Student: This site on an ATPase from Actinomycetes mixes greasy side chains with charged ones, many of them arginines. How does a small binder cover the first kind while satisfying the second?

The target: MHDRLNRLAVDYQSTADEERIVALRSGASGALGERMIGDAVAVTRATRTHPDVRQGSSVRGAIDTVLVAGRLAELRGVEDPYGQGYPELFYDAMIVALSGRIHLDEAAETTAEAVLREIWEDRFVLEPHKAAPG

The starting minibinder, 74 residues long: NEEEERIIILAAALALIIKNLRRRAAADEDEEEEEEEEEDIDTYRYWYNRYNRFEEEHGDAAAERVIRIAGRIV

The predicted pose of the binder on its target:
Amino acid sequence: MHDRLNRLAVDYQSTADEERIVALRSGASGALGERMIGDAVAVTRATRTHPDVRQGSSVRGAIDTVLVAGRLAELRGVEDPYGQGYPELFYDAMIVALSGRIHLDEAAETTAEAVLREIWEDRFVLEPHKAAPG
Amino acid sequence: NEEEERIIILAAALALIIKNLRRRAAADEDEEEEEEEEEDIDTYRYWYNRYNRFEEEHGDAAAERVIRIAGRIV
Repeated sequence: MHDRLNRLAVDYQSTADEERIVALRSGASGALGERMIGDAVAVTRATRTHPDVRQGSSVRGAIDTVLVAGRLAELRGVEDPYGQGYPELFYDAMIVALSGRIHLDEAAETTAEAVLREIWEDRFVLEPHKAAPG
Repeated sequence: NEEEERIIILAAALALIIKNLRRRAAADEDEEEEEEEEEDIDTYRYWYNRYNRFEEEHGDAAAERVIRIAGRIV
């Protein structure tokens, strides 16, 4: 057997392909939905490269993040994707959808929630221009 | 406040779990769907344990609100 199992990247989709899948499977639309899709794809992809994470989230986690974010937006009355309530709403959606899906390195001194907080802060607090397309 | 935020988070988690269980029950049962079912079970255990701890810390009335909100938003 060749060493192809270590190099088999069967499920790698481009960011654009994953966004298309999430849009179709979540049904999210409009300006708010489009931001939720882009943010969800970006943060789930970040879980796949995080140094403390052995197994990151698949596109399934992005779909679920968008679904939860949509319901939280309705419950909280958040309509403006660039308003002050959106980043915390999205953080909560990440926690709900992703905390049980990522698996940490055994040597990690952290929690799944702390990793998700770090990813969220990197995208929404430290470099907020990353949260938008372009 | 802090208790209400925990109620909302737990309700959202339970609603997601219920939605995923309903979707899986309606889907074709091939091997890849069985692996996804095991991943959903891990998520279910994660949130079920947190729901139980919340009930111990905040009492039956708060825990019942979680269930009621989850049923509303599922």

Tutor: Every structure and effect here is predicted, and none comes from measurement. The binder's first helix lays L16 against target D64, V68 and A97. Its second sets W47 on target I95 and V96 and offers acids to target R60 and R101, while the third reaches target R71 and L75.

Student: Each round mutates the running best. How is predicted binding affected by A12L?

Tutor: It isn't, really. In the first helix, alanine grazes target V68, L72 and V96, and leucine rests firmly on them. Contacts lost elsewhere may cancel that gain, and alanine stays.

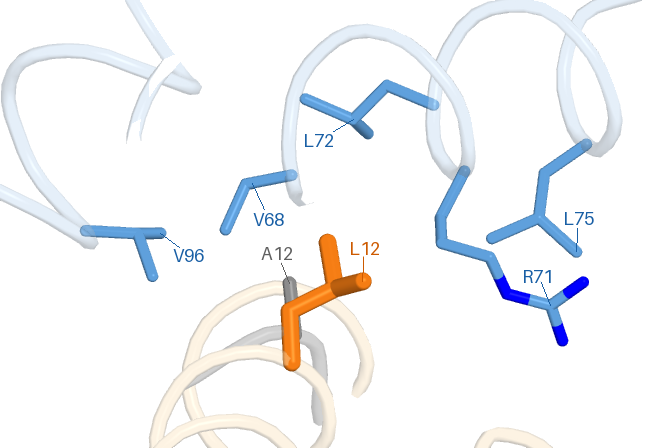
A12L near target V68, L72 and V96, with the old side chain gray, the new one orange and target residues blue. Here and below, any dashes link polar atoms that lie close in one sampled model; the text goes by what most predictions agree on, which may be fewer bonds.

Student: Can the E35Q variant out-bind the running best?

Tutor: Yes, it is predicted to, and it becomes the running best. This second-helix glutamate has no lasting partner, whereas glutamine lies against target Q55 and hydrogen-bonds to it. An amide can donate as well as accept hydrogen bonds, which may suit this polar loop, although binder E36 and D40 lose their salt bridges to target R60.

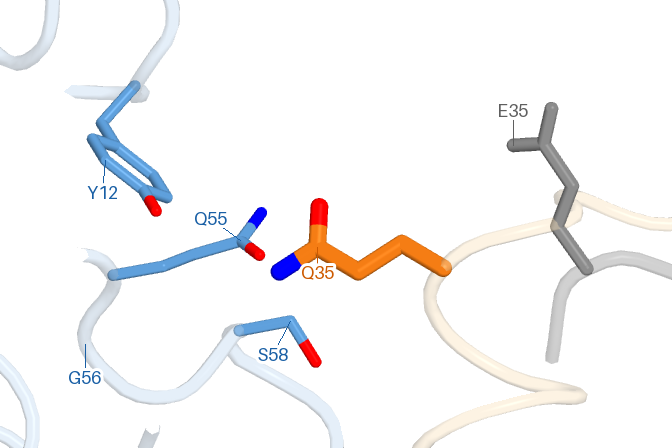
E35Q near target Y12, Q55, G56 and S58, with the old binder laid onto the new pose.

Student: What does E39L+I69M do to binding?

Tutor: It sharply weakens predicted binding, leaving no reliable pose. Binder E39 hydrogen-bonds to target S58 and pairs with R101, and leucine can do neither. That is a plausible cause, but third-helix I69, which rests on target L75, changes too.

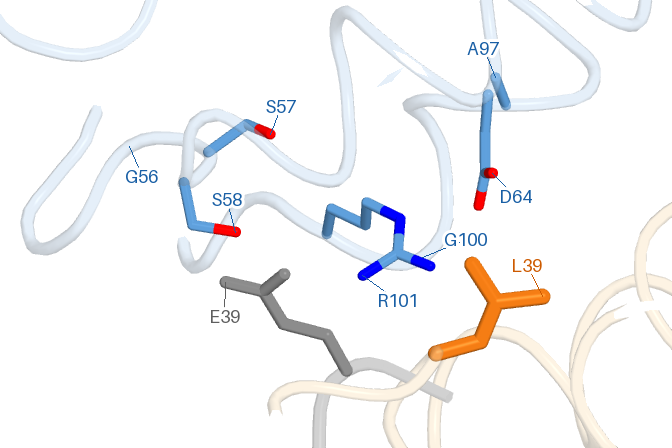
E39L near target S57, S58 and R101, with the variant laid onto the earlier design's pose.

Student: How is binding affected by D42Q+W47G?

Tutor: Negatively, by prediction. Tryptophan covers target I95 and V96 and hydrogen-bonds to the V96 backbone, all of which glycine gives up. Q42 also only skims target G100, where aspartate sits snugly. I suspect the missing ring, but the effects aren't separated.

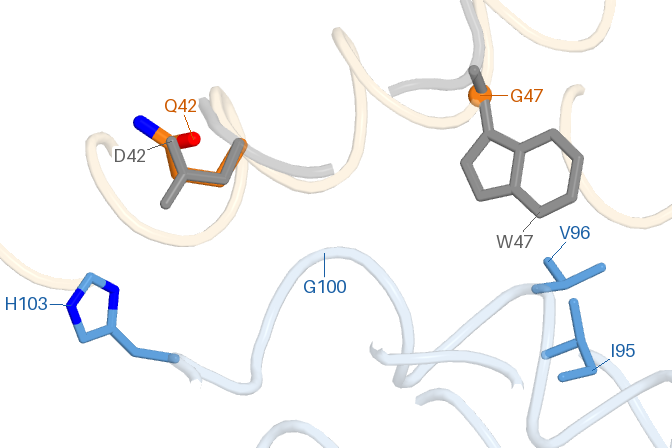
D42Q+W47G near target I95, V96, G100 and H103.

Student: Can E36S out-bind the running best?

Tutor: No, it is expected to fall short. The second-helix glutamate lies along target R60, and serine loses touch, probably because it is short and uncharged.

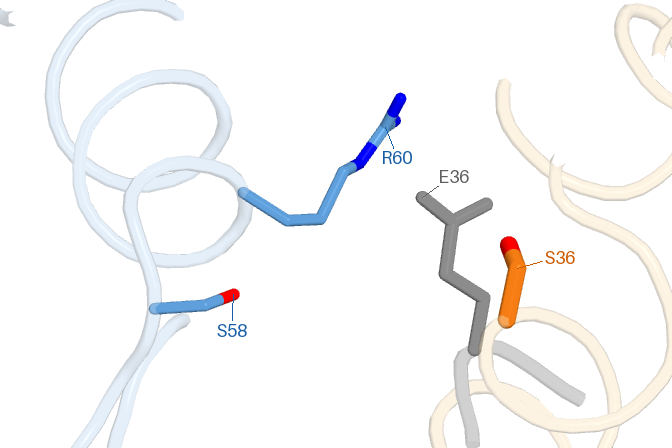
E36S near target S58 and R60.

Student: What does A12K+D40K do?

Tutor: It greatly weakens modelled binding, and no convincing pose emerges. Binder D40 forms a salt bridge with target R101, which lysine would repel, while K12 would bring charge to a greasy patch. Either could be responsible.

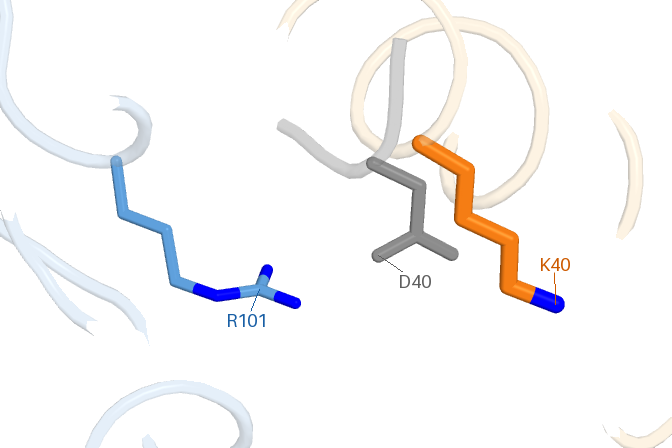
D40K near target R101, with the variant laid onto the earlier design's pose.

Student: How is binding affected by D42H?

Tutor: Negatively, in the prediction. Histidine sits against target G100 just as aspartate does, but binder Q35 loses its hydrogen bond to target Q55. The bulkier ring may nudge the second helix.

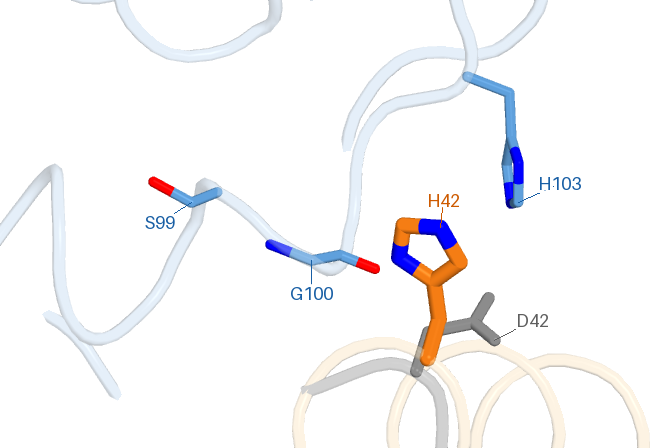
D42H near target S99, G100 and H103.

Student: Can R23Y out-bind the running best?

Tutor: No, its computed binding is weaker. The first-helix arginine lies against target R60 despite their like charges. Tyrosine hydrogen-bonds to target R25 instead, and binder Q35 again loses its bond. Relieving repulsion apparently doesn't repay those losses.

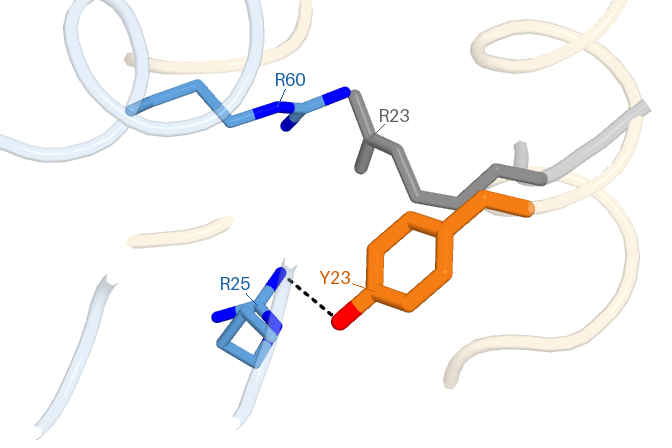
R23Y near target R25 and R60.

Student: What does N20S do?

Tutor: It weakens predicted binding a great deal. This first-helix asparagine lightly touches target D64 and R101, and hydrogen-bonds to D64 in the starting design. Serine holds neither, and binder R23 and Q35 lose contacts too, so the amide's reach may help seat the binder.

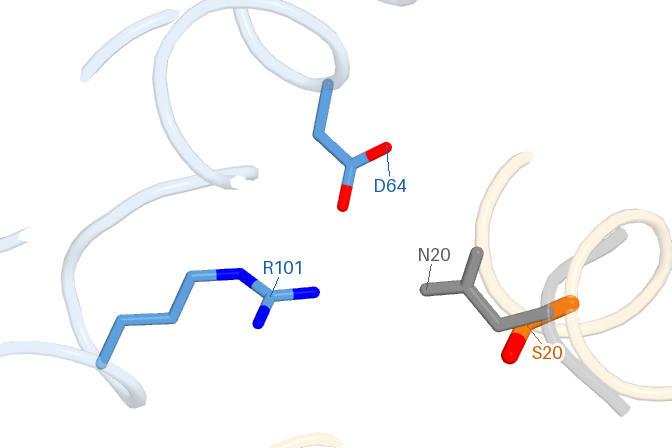
N20S near target D64 and R101.

Student: How is binding affected by E36M?

Tutor: Negatively, as modelled. Methionine has the length serine lacks, yet also lets go of target R60. Together they suggest that the negative charge is what matters.

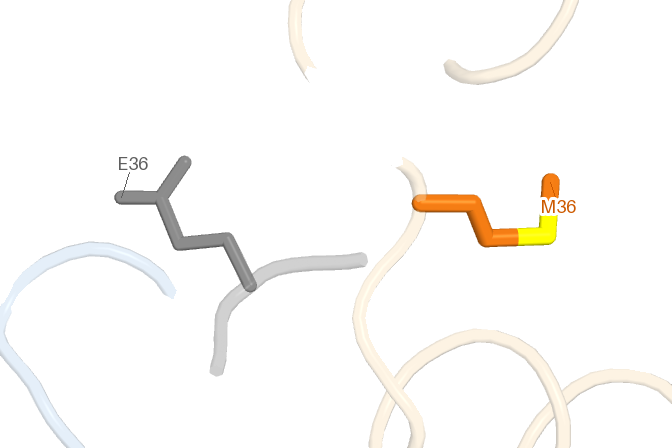
E36M, with the old binder laid onto the new pose and no target residue close enough to draw.

Student: Can I8A out-bind the running best?

Tutor: No, it is predicted to fall far short. The first-helix isoleucine brushes target L72 and L75, and alanine brushes only L72. Lost hydrophobic cover may contribute, but such light contacts don't explain so large a drop.

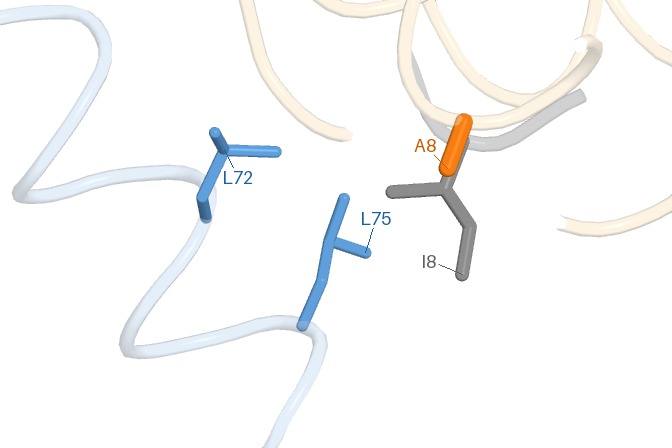
I8A near target L72 and L75.

Student: What does I9F+V74N do?

Tutor: It severely weakens predicted binding, with no trustworthy pose. Binder I9 rests on target D92, and the terminal V74 grazes target R71. Phenylalanine may be too large there, though the asparagine could share the blame.

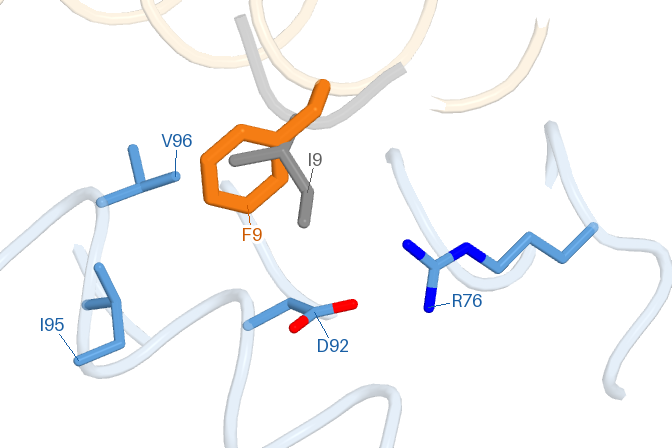
I9F near target R76, D92, I95 and V96.

Student: How is binding affected by E5F+L16F?

Tutor: Very negatively in the prediction, which settles on no dependable pose. Replacing binder E5 removes an acid near target D92, seemingly a help. But L16 nestles among target D64, V68 and A97, where a ring may not fit. Neither mutation is tested alone.

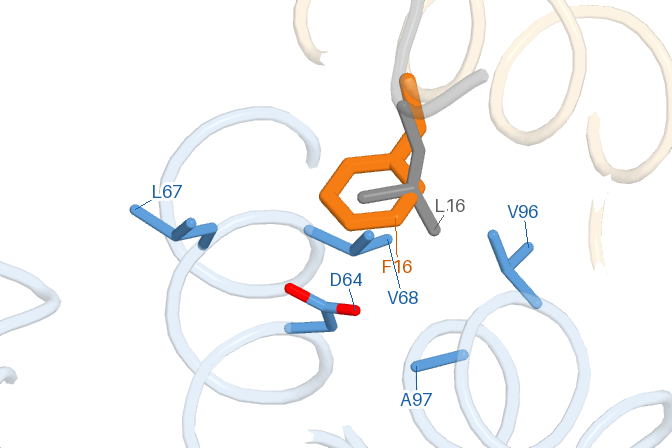
L16F near target D64, L67, V68, V96 and A97.

Student: Can A13H out-bind the running best?

Tutor: No, it is expected to bind far more weakly. Both side chains meet target V96 from the first helix, but with histidine, binder R23, Q35 and D40 all lose contacts. The ring probably wedges the surfaces apart.

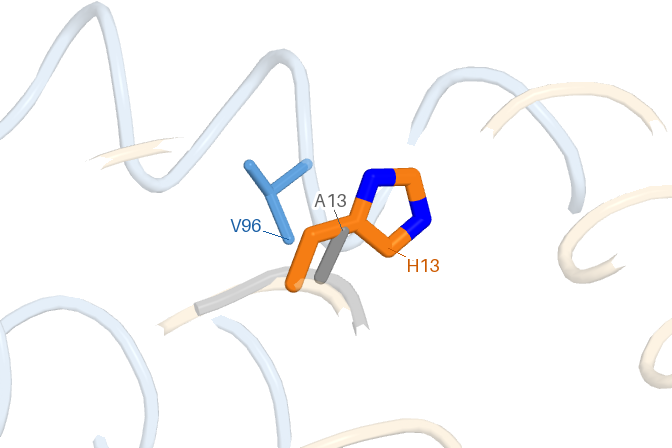
A13H near target V96.

Student: What does D42S do?

Tutor: It strengthens predicted binding and joins E35Q in the running best. Serine sits against target G100 as aspartate does, so the contacts don't explain the gain. Given the histidine result, something small and neutral may fit best.

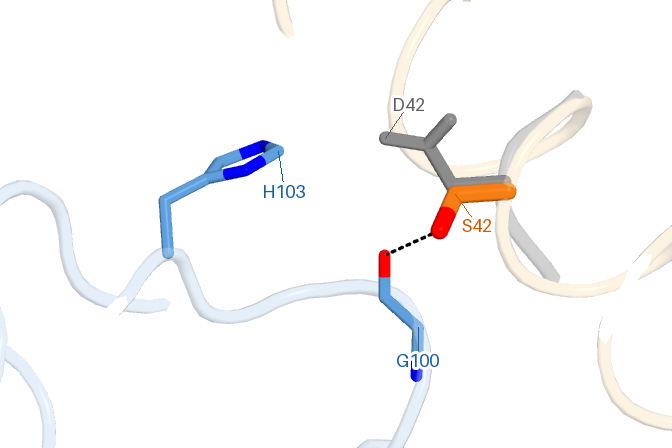
D42S near target G100 and H103.

Student: How is binding affected by W47Q+I73L?

Tutor: Very negatively, by prediction. Glutamine keeps the contact and backbone hydrogen bond with target V96 but leaves I95, and binder R50 loses its salt bridge to target E113. L73 retains isoleucine's contacts with target R71 and L75, so the lost ring is the likelier cause.

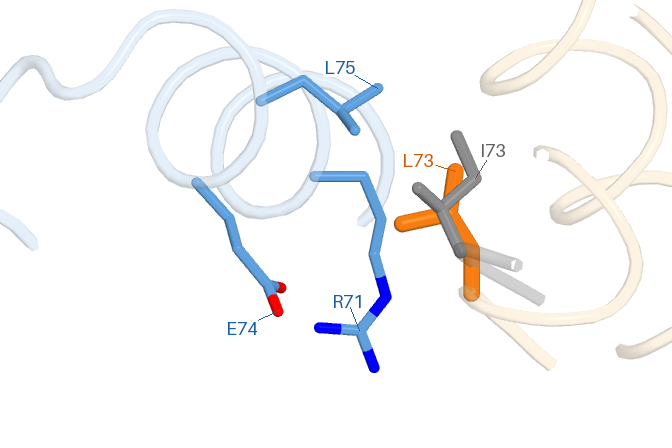
I73L near target R71, E74 and L75.

Student: Can T43N+I73L out-bind the running best?

Tutor: Yes, it is predicted to, and both mutations carry forward. Threonine only skims target V96, A97, G100 and R101, while asparagine settles on G100 with a hydrogen bond between their backbones. L73 keeps its backbone bond to target R71 but no longer nestles against R71 or L75. Elsewhere, binder I9 and A12 close onto target V96, and Q35 bonds to target Y12. The second helix may seat better, but the credit belongs to the pair.

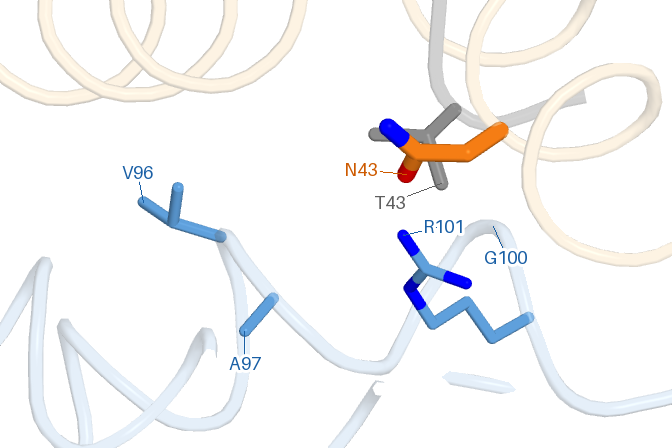
T43N near target V96, A97, G100 and R101.

Student: What does E31D do?

Tutor: Nothing notable; predicted binding holds steady. Neither acid engages the target from this binder loop, and glutamate stays.

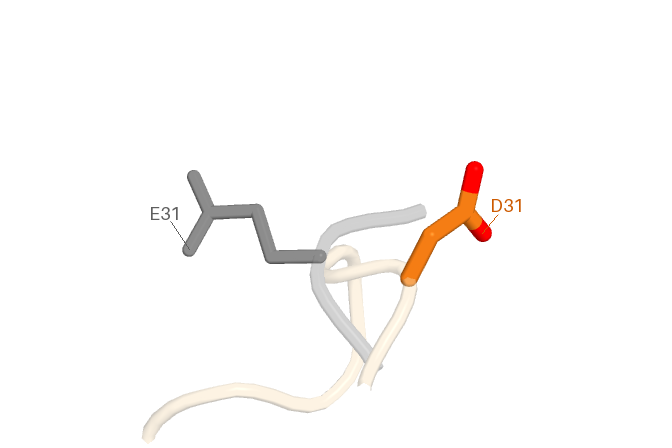
E31D, with no target residue close enough to draw.

Student: How is binding affected by L21R?

Tutor: It isn't, really, as modelled. This first-helix position makes no lasting target contact with either side chain, so leucine stays.

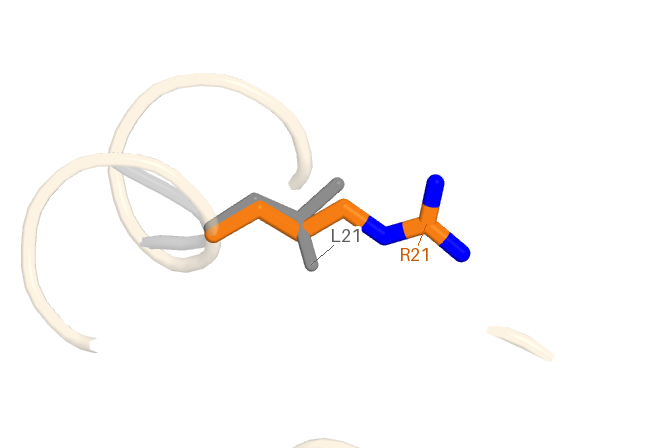
L21R, with no target residue close enough to draw.

Student: Which design is best overall?

Tutor: The one carrying E35Q+D42S+T43N+I73L, which is predicted to bind far better than the start, with a confidently modelled interface.

Its sequence: NEEEERIIILAAALALIIKNLRRRAAADEDEEEEQEEEEDISNYRYWYNRYNRFEEEHGDAAAERVIRIAGRLV

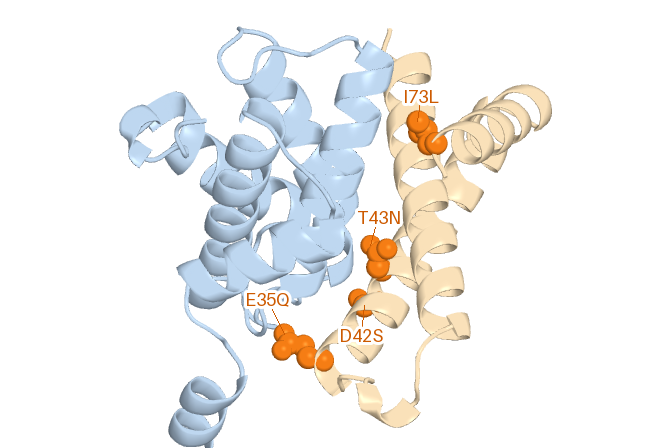
The final complex, with the target pale blue, the binder pale orange and side chains that differ from the start as orange spheres.

Student: So what does this target want from a binder?

Tutor: The predictions favor hydrophobic cover around target V68, I95 and V96, supplied by binder I9, L16 and W47. They also favor keeping I8 near target L72 and L75, and a small alanine at binder position 13.

Around that core, they favor acids at binder positions 36, 39 and 40, facing target R60 and R101, and amides at 20 and 35, reaching target D64 and the loop by Y12 and G56. Binder R23 is worth keeping against target R60. Beside target G100, they favor serine at 42 and, at least together with L73, asparagine at 43, while binder Y46 hydrogen-bonds to target E113.

They disfavor shortening binder I8 or N20, removing the charge from E36, and putting histidine at 13 or 42. On the less certain evidence of paired mutations, they also argue against replacing W47, putting phenylalanine at 9 or 16, or giving up the acids that face target R101.